Scientist: The target is an exonuclease domain-containing protein from Nocardiaceae.

Target sequence: MKGRQLIVVDVHTTGPSFEAHDVFELAAIDVASGRVWDLALPIEARQLERADPTFLQLSGYHRRRLEEKAQQDLPAIAVELAALGDALAGNTLGGADPEIHAAFLSKLLHRHGVRARWHHLPADIAALTAGAHGISATNIPRLEVCCELWNVALPEFPSAMERAQAVAECFAAFDRSSGRESMMATLGWD

Starting binder: NDNFPYEKYTRMELGFLLEQAKKGYDDVSRLNPPDAEEGKAFRLRRIRAVRKLLGEDPDSRDL

Predicted complex (target, then binder):
């Protein structure tokens, strides 16, 4: 294999606790292949009762009627998650604050019997944005600020897919600003 | 007051909660719904409590 690919991952959860809360929306983008995952996942009534109201508000869980739209076909979910696990294997998980998304993804994959192992060093677009824009390492920007700095659209109350798309666009803008894409095109003569 | 057992959360979970509370504060402030003042006050209390546990300045203006 020539090198690690970037897989952008974003989740919406019912709250902050890995033990107490669950993923109800998952997005992923394999930036090289263009493969996307865009899953609304079922949440048990007990888990919804334990949900943090701010988390549900910011995701638009009720406004977008995600309970009604969640995929109920558990085998179909397992197939999509296995494919995502295959795409992640040996590759780099990327995001804004990717460690929290990775932790919740690990919990979700484990529940469905998927044994994915991605590279232990994630790609954090917020840290890269800080470096590229001269922002102090002590003030790593939130995704909304990253999008402003890279002139990337981010809808209000974005879905997991809308956030993942914005993150992927920020990574592309970062690559252009570093001259990496231009240098590869010049030297690679594809 | 909110009586969430913040002390039982990991530092990563607290960071996640903190960032979501900040975003919720910004949204309530901008949208100005009924009960906006109570919603902002609740989120500020949460932000301060979590910042203390993370070793940050609880009164920081970085919202």
């Amino acid at each position: 294999m020539k090198g690690r690919q970037l897989i952008v991952v974003d989740v919406h959860t019912t709250g902050p606790s890995f033990e107490a809360h669950d993923v109800f929306e998952l997005a992923a983008i394999d930036v090289a292949s263009g493969r996307v995952w865009d899953l609304a996942l079922p949440i048990e009534a007990r888990q919804l009762e334990r949900a943090d109201p701010t988390f549900l508000q910011l995701s638009g869980y009720h406004r977008r009627r995600l309970e009604e739209k969640a995929q109920q076909d558990l085998p179909a979910i397992a197939v999509e998650l296995a494919a995502l696990g295959d795409a992640l294997a040996g590759n780099t998980l990327g995001g804004a604050d990717p460690e929290i998304h990775a932790a919740f993804l690990s919990k979700l994959l484990h529940r469905h019997g998927v044994r994915a192992r991605w590279h232990h060093l994630p790609a954090d677009i917020a840290a890269l944005t800080a470096g590229a824009h001269g922002i102090s390492a002590t003030n790593i920007p939130r995704l909304e600020v990253c999008c402003e700095l890279w002139n990337v659209a981010l809808p209000e109350f974005p879905s997991a897919m809308e956030r993942a798309q914005a993150v992927a666009e920020c990574f592309a803008a970062f690559d252009r600003s570093s001259g990496r894409e231009s240098m590869m095109a010049t030297l690679g003569w594809d | 007051n909110d009586n969430f057992p913040y002390e039982k959360y990991t530092r990563m979970e607290l960071g996640f909660l903190l960032e979501q509370a900040k975003k919720g504060y910004d949204d309530v402030s901008r949208l100005n719904p009924p009960d906006a003042e109570e919603g902002k006050a609740f989120r500020l209390r949460r932000i301060r409590a979590v910042r203390k546990l993370l070793g940050e300045d609880p009164d920081s203006r970085d919202l």

Colleague: All structures and binding outcomes here are computed predictions, not measurements.

Scientist: Would Asp26Arg, in the binder's first helix, disrupt binding?

Colleague: Yes, binding is predicted to suffer. Asp26 has no steady target contact, and the variant cannot be placed reliably, so contacts don't explain the loss.

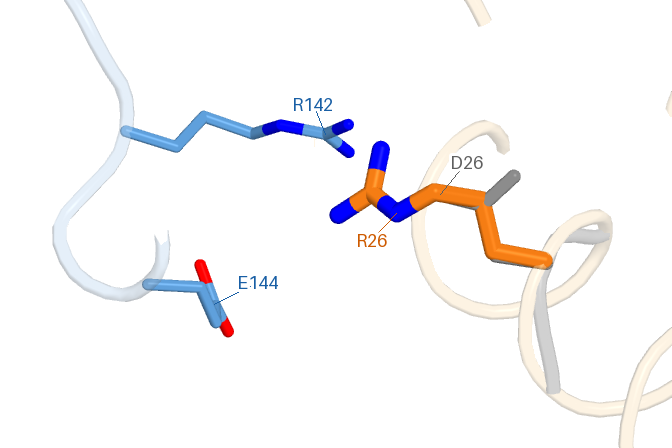
Asp26Arg overlaid on the parent pose near target Arg142 and Glu144, with the old side chain gray, the new orange and target residues blue. In every panel, a dashed line is a polar contact in that particular model; the text follows the consensus of the predictions, so the two can differ.

Scientist: Next door, is Asp27Lys likely to gain or lose affinity?

Colleague: It is predicted to lose affinity. Asp27 rests against target Phe157, and with lysine no dependable pose emerges. A long, charged side chain may suit that aromatic ring poorly.

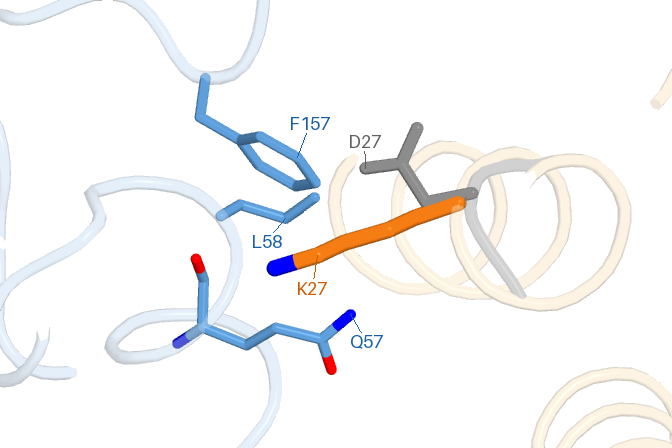
Asp27Lys overlaid on the parent pose near target Gln57, Leu58 and Phe157.

Scientist: Rate Glu13Leu, earlier in that helix: helps, hurts, or neutral?

Colleague: It hurts predicted binding. Glu13 lies against target loop residues Pro16, Ser17 and Phe18, hydrogen bonding to Ser17 and the Phe18 backbone. Leucine's side chain cannot make those bonds, perhaps explaining the variant's uncertain placement.

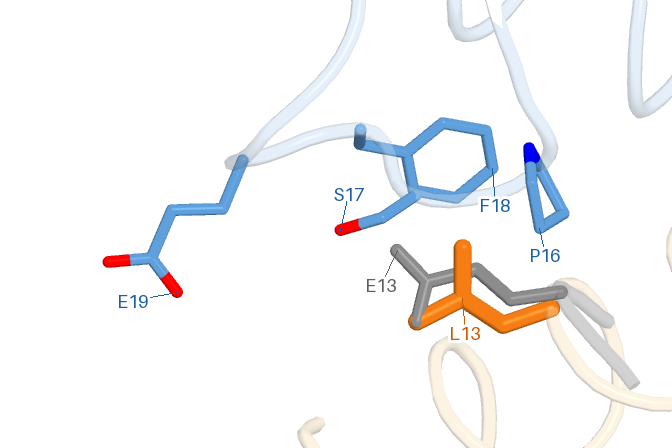
Glu13Leu overlaid on the parent pose near target Pro16, Ser17 and Phe18.

Scientist: Is the neighbouring Met12Ile variant a better binder than the parent sequence?

Colleague: No, it is predicted to be poorer, with no clear pose. Met12 touches target Phe18 and Ile100. Isoleucine is also hydrophobic, but may lack the reach and flexibility needed.

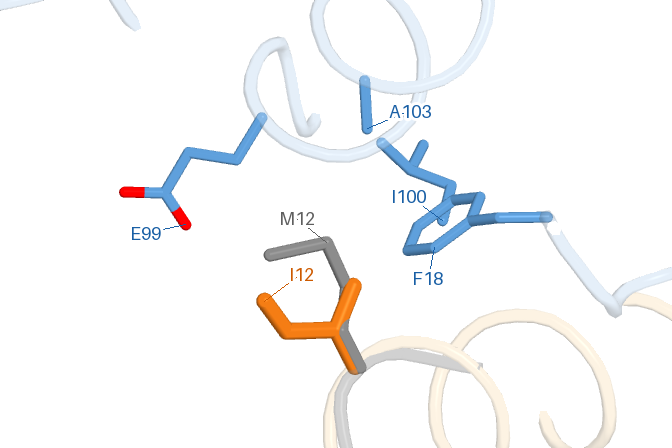
Met12Ile overlaid on the parent pose near target Phe18 and Ile100.

Scientist: Would Glu13Arg disrupt binding?

Colleague: Yes, weaker binding is expected, and the pose is uncertain. Like leucine, arginine cannot replace glutamate as a hydrogen bond acceptor, which target Ser17 and the Phe18 backbone seem to favor.

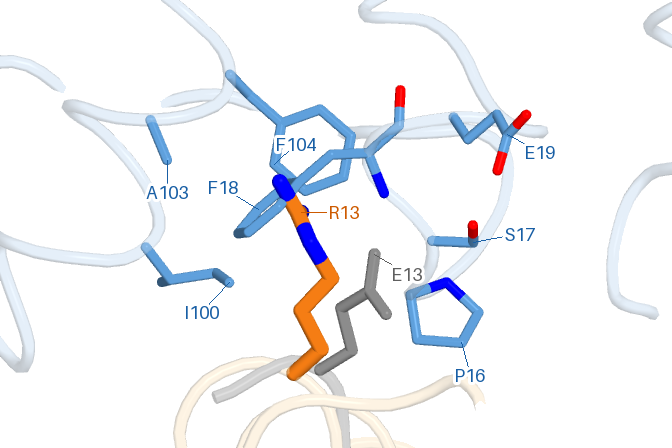
Glu13Arg overlaid on the parent pose near target Ser17, Phe18 and Glu19.

Scientist: One helical turn along, does Leu17Lys gain or lose affinity?

Colleague: The prediction is a loss, without a reliable pose. Leu17 covers target Pro16, and lysine probably brings an unwelcome charge to that nonpolar ring.

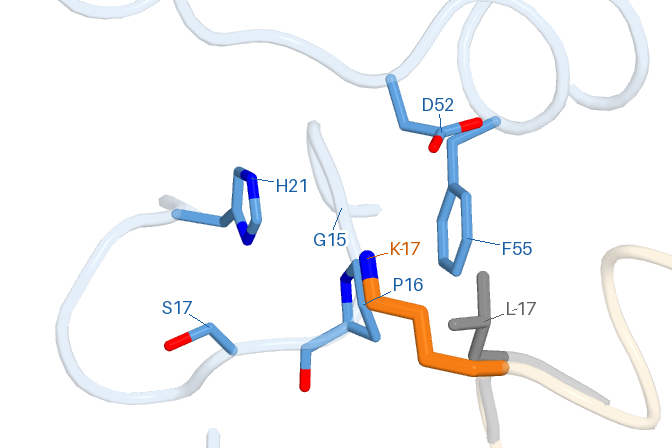
Leu17Lys overlaid on the parent pose near target Pro16, His21 and Phe55.

Scientist: Does Gly24Val, also in the first helix, help, hurt, or neither?

Colleague: It is expected to hurt. Gly24 only grazes target Thr54 and Leu58. The variant's placement is unresolved, but valine may crowd a spot where the helix passes close to the target.

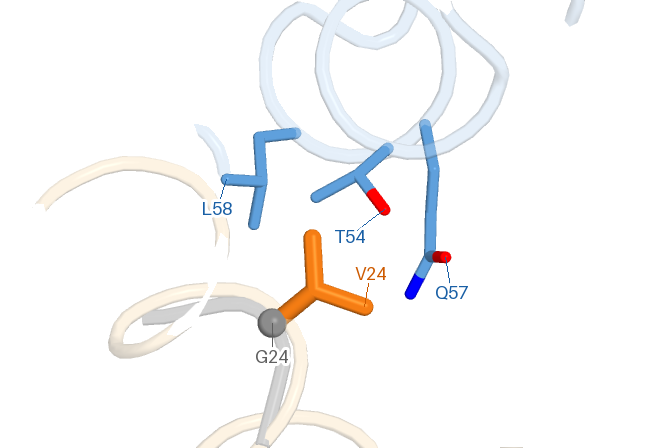
Gly24Val overlaid on the parent pose near target Thr54, Gln57 and Leu58.

Scientist: Does Phe16Val, in the same helix, make a better binder?

Colleague: No, a poorer one is predicted, with no trustworthy pose. Phe16 nestles among target Pro16, Phe55, Ile100 and Phe104. Valine is probably too small to fill this hydrophobic pocket.

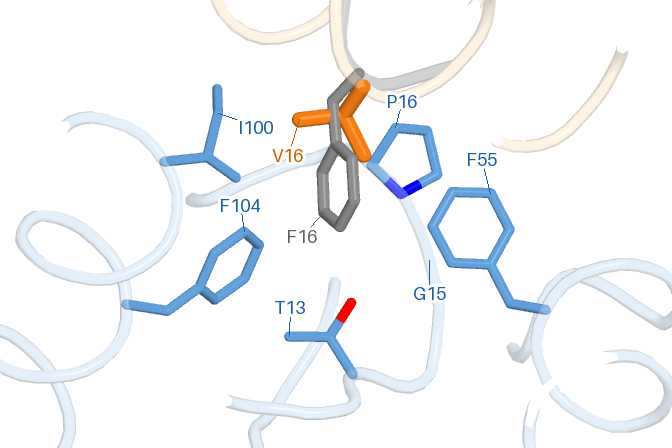
Phe16Val with target Pro16, Phe55, Ile100 and Phe104.

Scientist: Would Asp27Ile disrupt binding?

Colleague: No, it enhances predicted binding, and this variant becomes the parent sequence. Isoleucine meets target Phe157 just as aspartate does, but a hydrocarbon side chain plausibly suits the ring better than a charged one that prefers water.

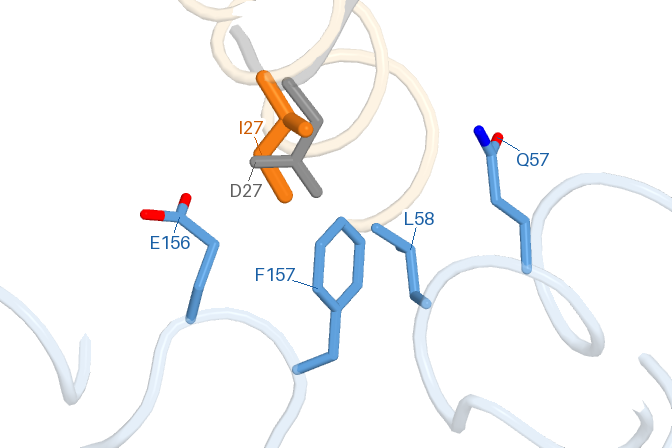
Asp27Ile with target Leu58, Glu156 and Phe157.

Scientist: Is Asp26Arg together with Gly39Gln, in the second helix, likely to gain or lose affinity?

Colleague: A gain is predicted, and both carry forward. Unlike aspartate, Arg26 leans on target Arg142, despite their like charges, while binder position 39 has no steady contact either way. Binder Met12 loses target Phe18, and binder Leu31 loses target Phe157. Since Asp26Arg alone hurts the starting sequence, the difference could lie in Gln39 or the Ile27 background, and neither substitution can take sole credit.

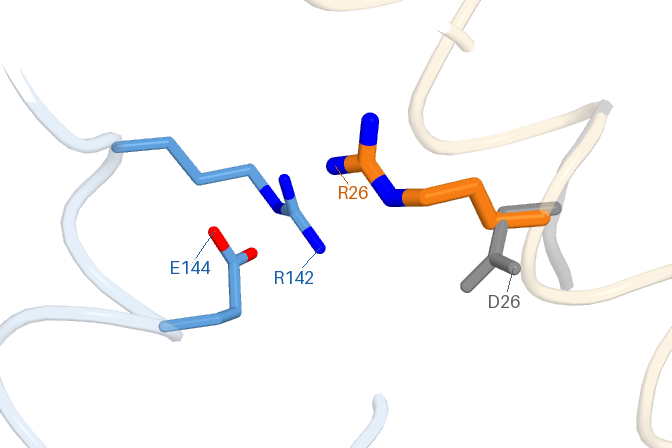
Asp26Arg with target Arg142 and Glu144.

Scientist: How would you rate Phe4Asn, in the opening loop, with Gln20Met in the first helix?

Colleague: They hurt predicted binding badly, leaving no reliable pose. In the parent sequence, Phe4 touches target Pro16 and His21, and Gln20 lies against target Phe55 and Leu58. Losing either the aromatic ring or glutamine's amide could be responsible.

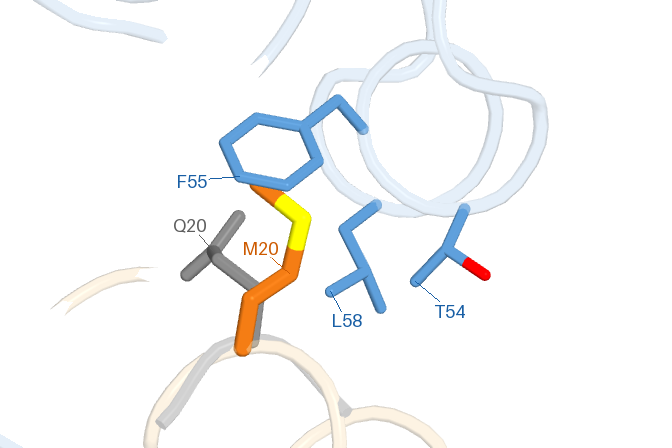
Gln20Met overlaid on the parent pose near target Thr54, Phe55 and Leu58.

Scientist: Is the Ile27His variant a better binder than the parent sequence?

Colleague: No, it is predicted to be far poorer, and its placement is unclear. Ile27 sits against target Glu156 and Phe157. Histidine's polar ring seems a poor replacement for that nonpolar packing.

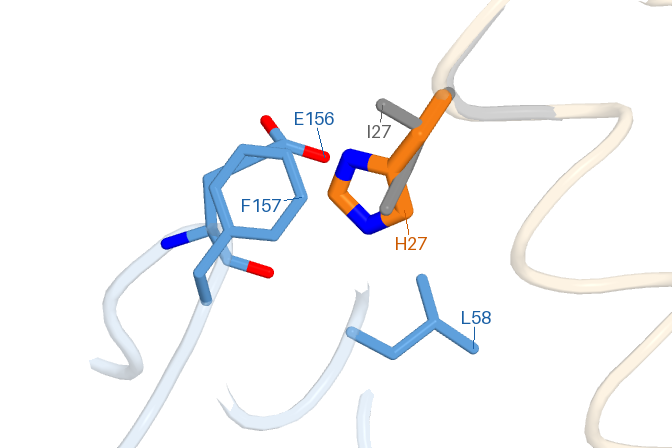
Ile27His overlaid on the parent pose near target Leu58, Glu156 and Phe157.

Scientist: Would Ile27Glu disrupt binding?

Colleague: Yes, severely in the prediction, again without a dependable pose. Glutamate would put a charge back beside target Phe157 and might repel target Glu156. Every residue tried here fits a preference for a hydrophobic side chain.

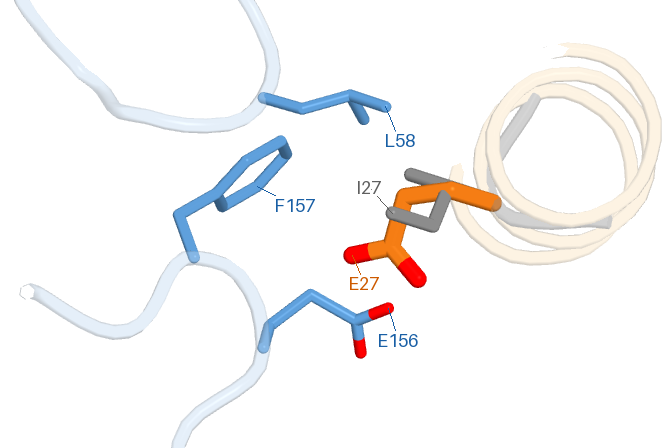
Ile27Glu overlaid on the parent pose near target Leu58, Glu156 and Phe157.

Scientist: Is Phe16Met likely to gain or lose affinity?

Colleague: A large loss is predicted. Methionine still reaches target Pro16, Phe55, Ile100 and Phe104. Binder Met12 regains target Phe18, while binder Glu13 loses its hydrogen bond to target Ser17. Together with the valine result, this suggests the pocket needs phenylalanine's broad, rigid ring.

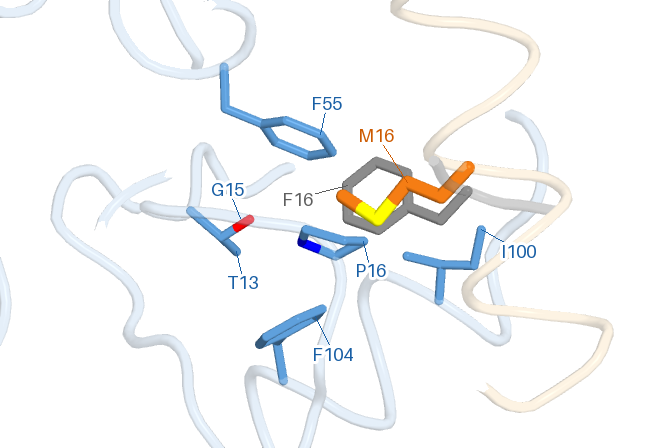
Phe16Met with target Pro16, Phe55, Ile100 and Phe104.

Scientist: Rate Arg43Leu, in the second helix: helps, hurts, or neutral?

Colleague: It helps computed binding and joins the parent sequence. Arg43 hydrogen bonds to target Thr54 and Gln57, whereas leucine merely brushes Thr54. Binder Met12 recovers its contact with target Phe18, but the contacts don't clearly explain why giving up those bonds pays.

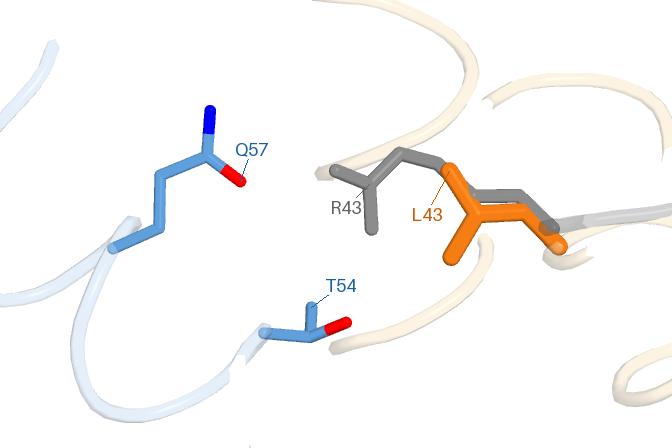
Arg43Leu with target Thr54 and Gln57.

Scientist: Does Tyr9Ala, in the opening loop, with Arg30Gln in the first helix, make a better binder?

Colleague: No, it is predicted to be on par, so the parent sequence stays. Alanine gives up tyrosine's packing against target Pro16 and Ser17, and glutamine trades a salt bridge with target Glu156 for a glancing touch. Binder Glu13 also loses its bond to target Ser17. New contacts may compensate: binder Phe4, Leu31 and Arg46 engage target Pro16, Phe157 and Thr54, respectively.

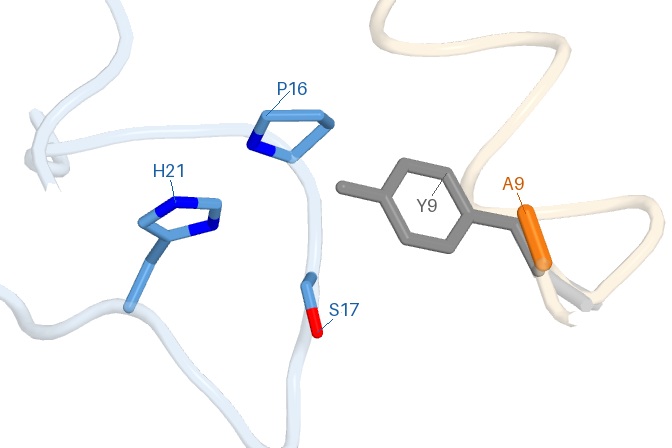
Tyr9Ala with target Pro16, Ser17 and His21.

Scientist: Would Ala21Leu, in the first helix, disrupt binding?

Colleague: No, it strengthens modelled binding and is kept. Alanine has no lasting target contact, whereas the longer leucine reaches target Thr54, plausibly meeting its methyl group. Binder Arg46 also gains a hydrogen bond to that threonine.

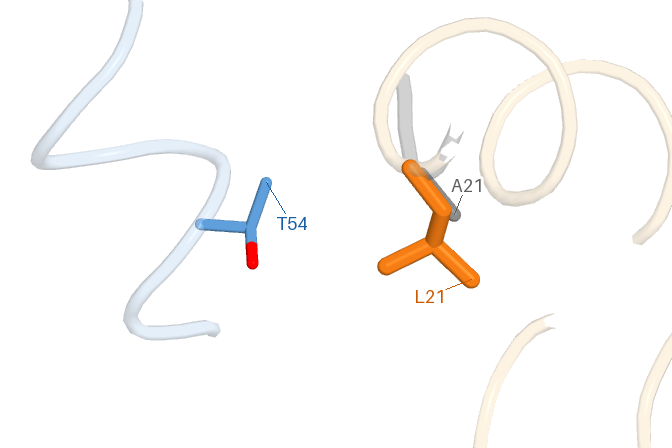
Ala21Leu with target Thr54.

Scientist: Which variant is best overall?

Colleague: The one combining Ala21Leu, Asp26Arg, Asp27Ile, Gly39Gln and Arg43Leu. It is predicted to bind far better than the start, with a confidently modelled interface.

Its sequence: NDNFPYEKYTRMELGFLLEQLKKGYRIVSRLNPPDAEEQKAFLLRRIRAVRKLLGEDPDSRDL

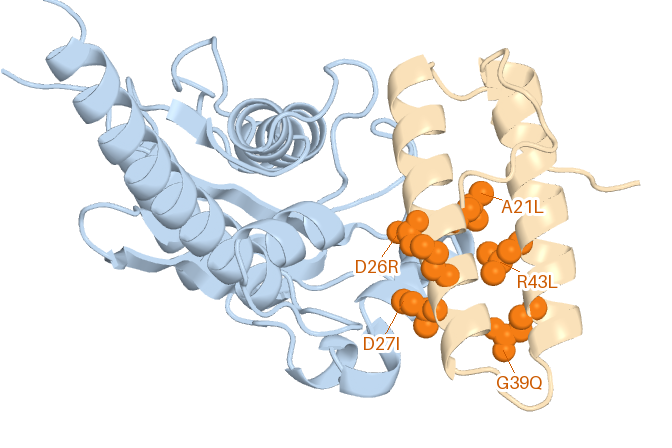
The final complex, with the target pale blue, the binder pale orange and side chains that differ from the start as orange spheres.

Scientist: What does this target want from a binder?

Colleague: The predictions favor an interface carried by the binder's first helix: aromatic Phe16 in the hydrophobic pocket, flexible Met12 and nonpolar Leu17 beside it, and Glu13 accepting hydrogen bonds from the target loop. They also favor hydrophobic Leu21 against target Thr54 and Ile27 against target Phe157, leucine over arginine at binder position 43, and binder Arg26 and Gln39 as a pair. Binder Lys23, Arg30 and Arg46 form salt bridges with target Glu144, Glu156 and Asp52, respectively, though none is tested alone.

On the binder, the predictions argue against charged or polar residues at 27, smaller nonaromatic ones at 16, isoleucine at 12, lysine at 17, added bulk at Gly24, removing the carboxylate at 13, and combining Phe4Asn with Gln20Met.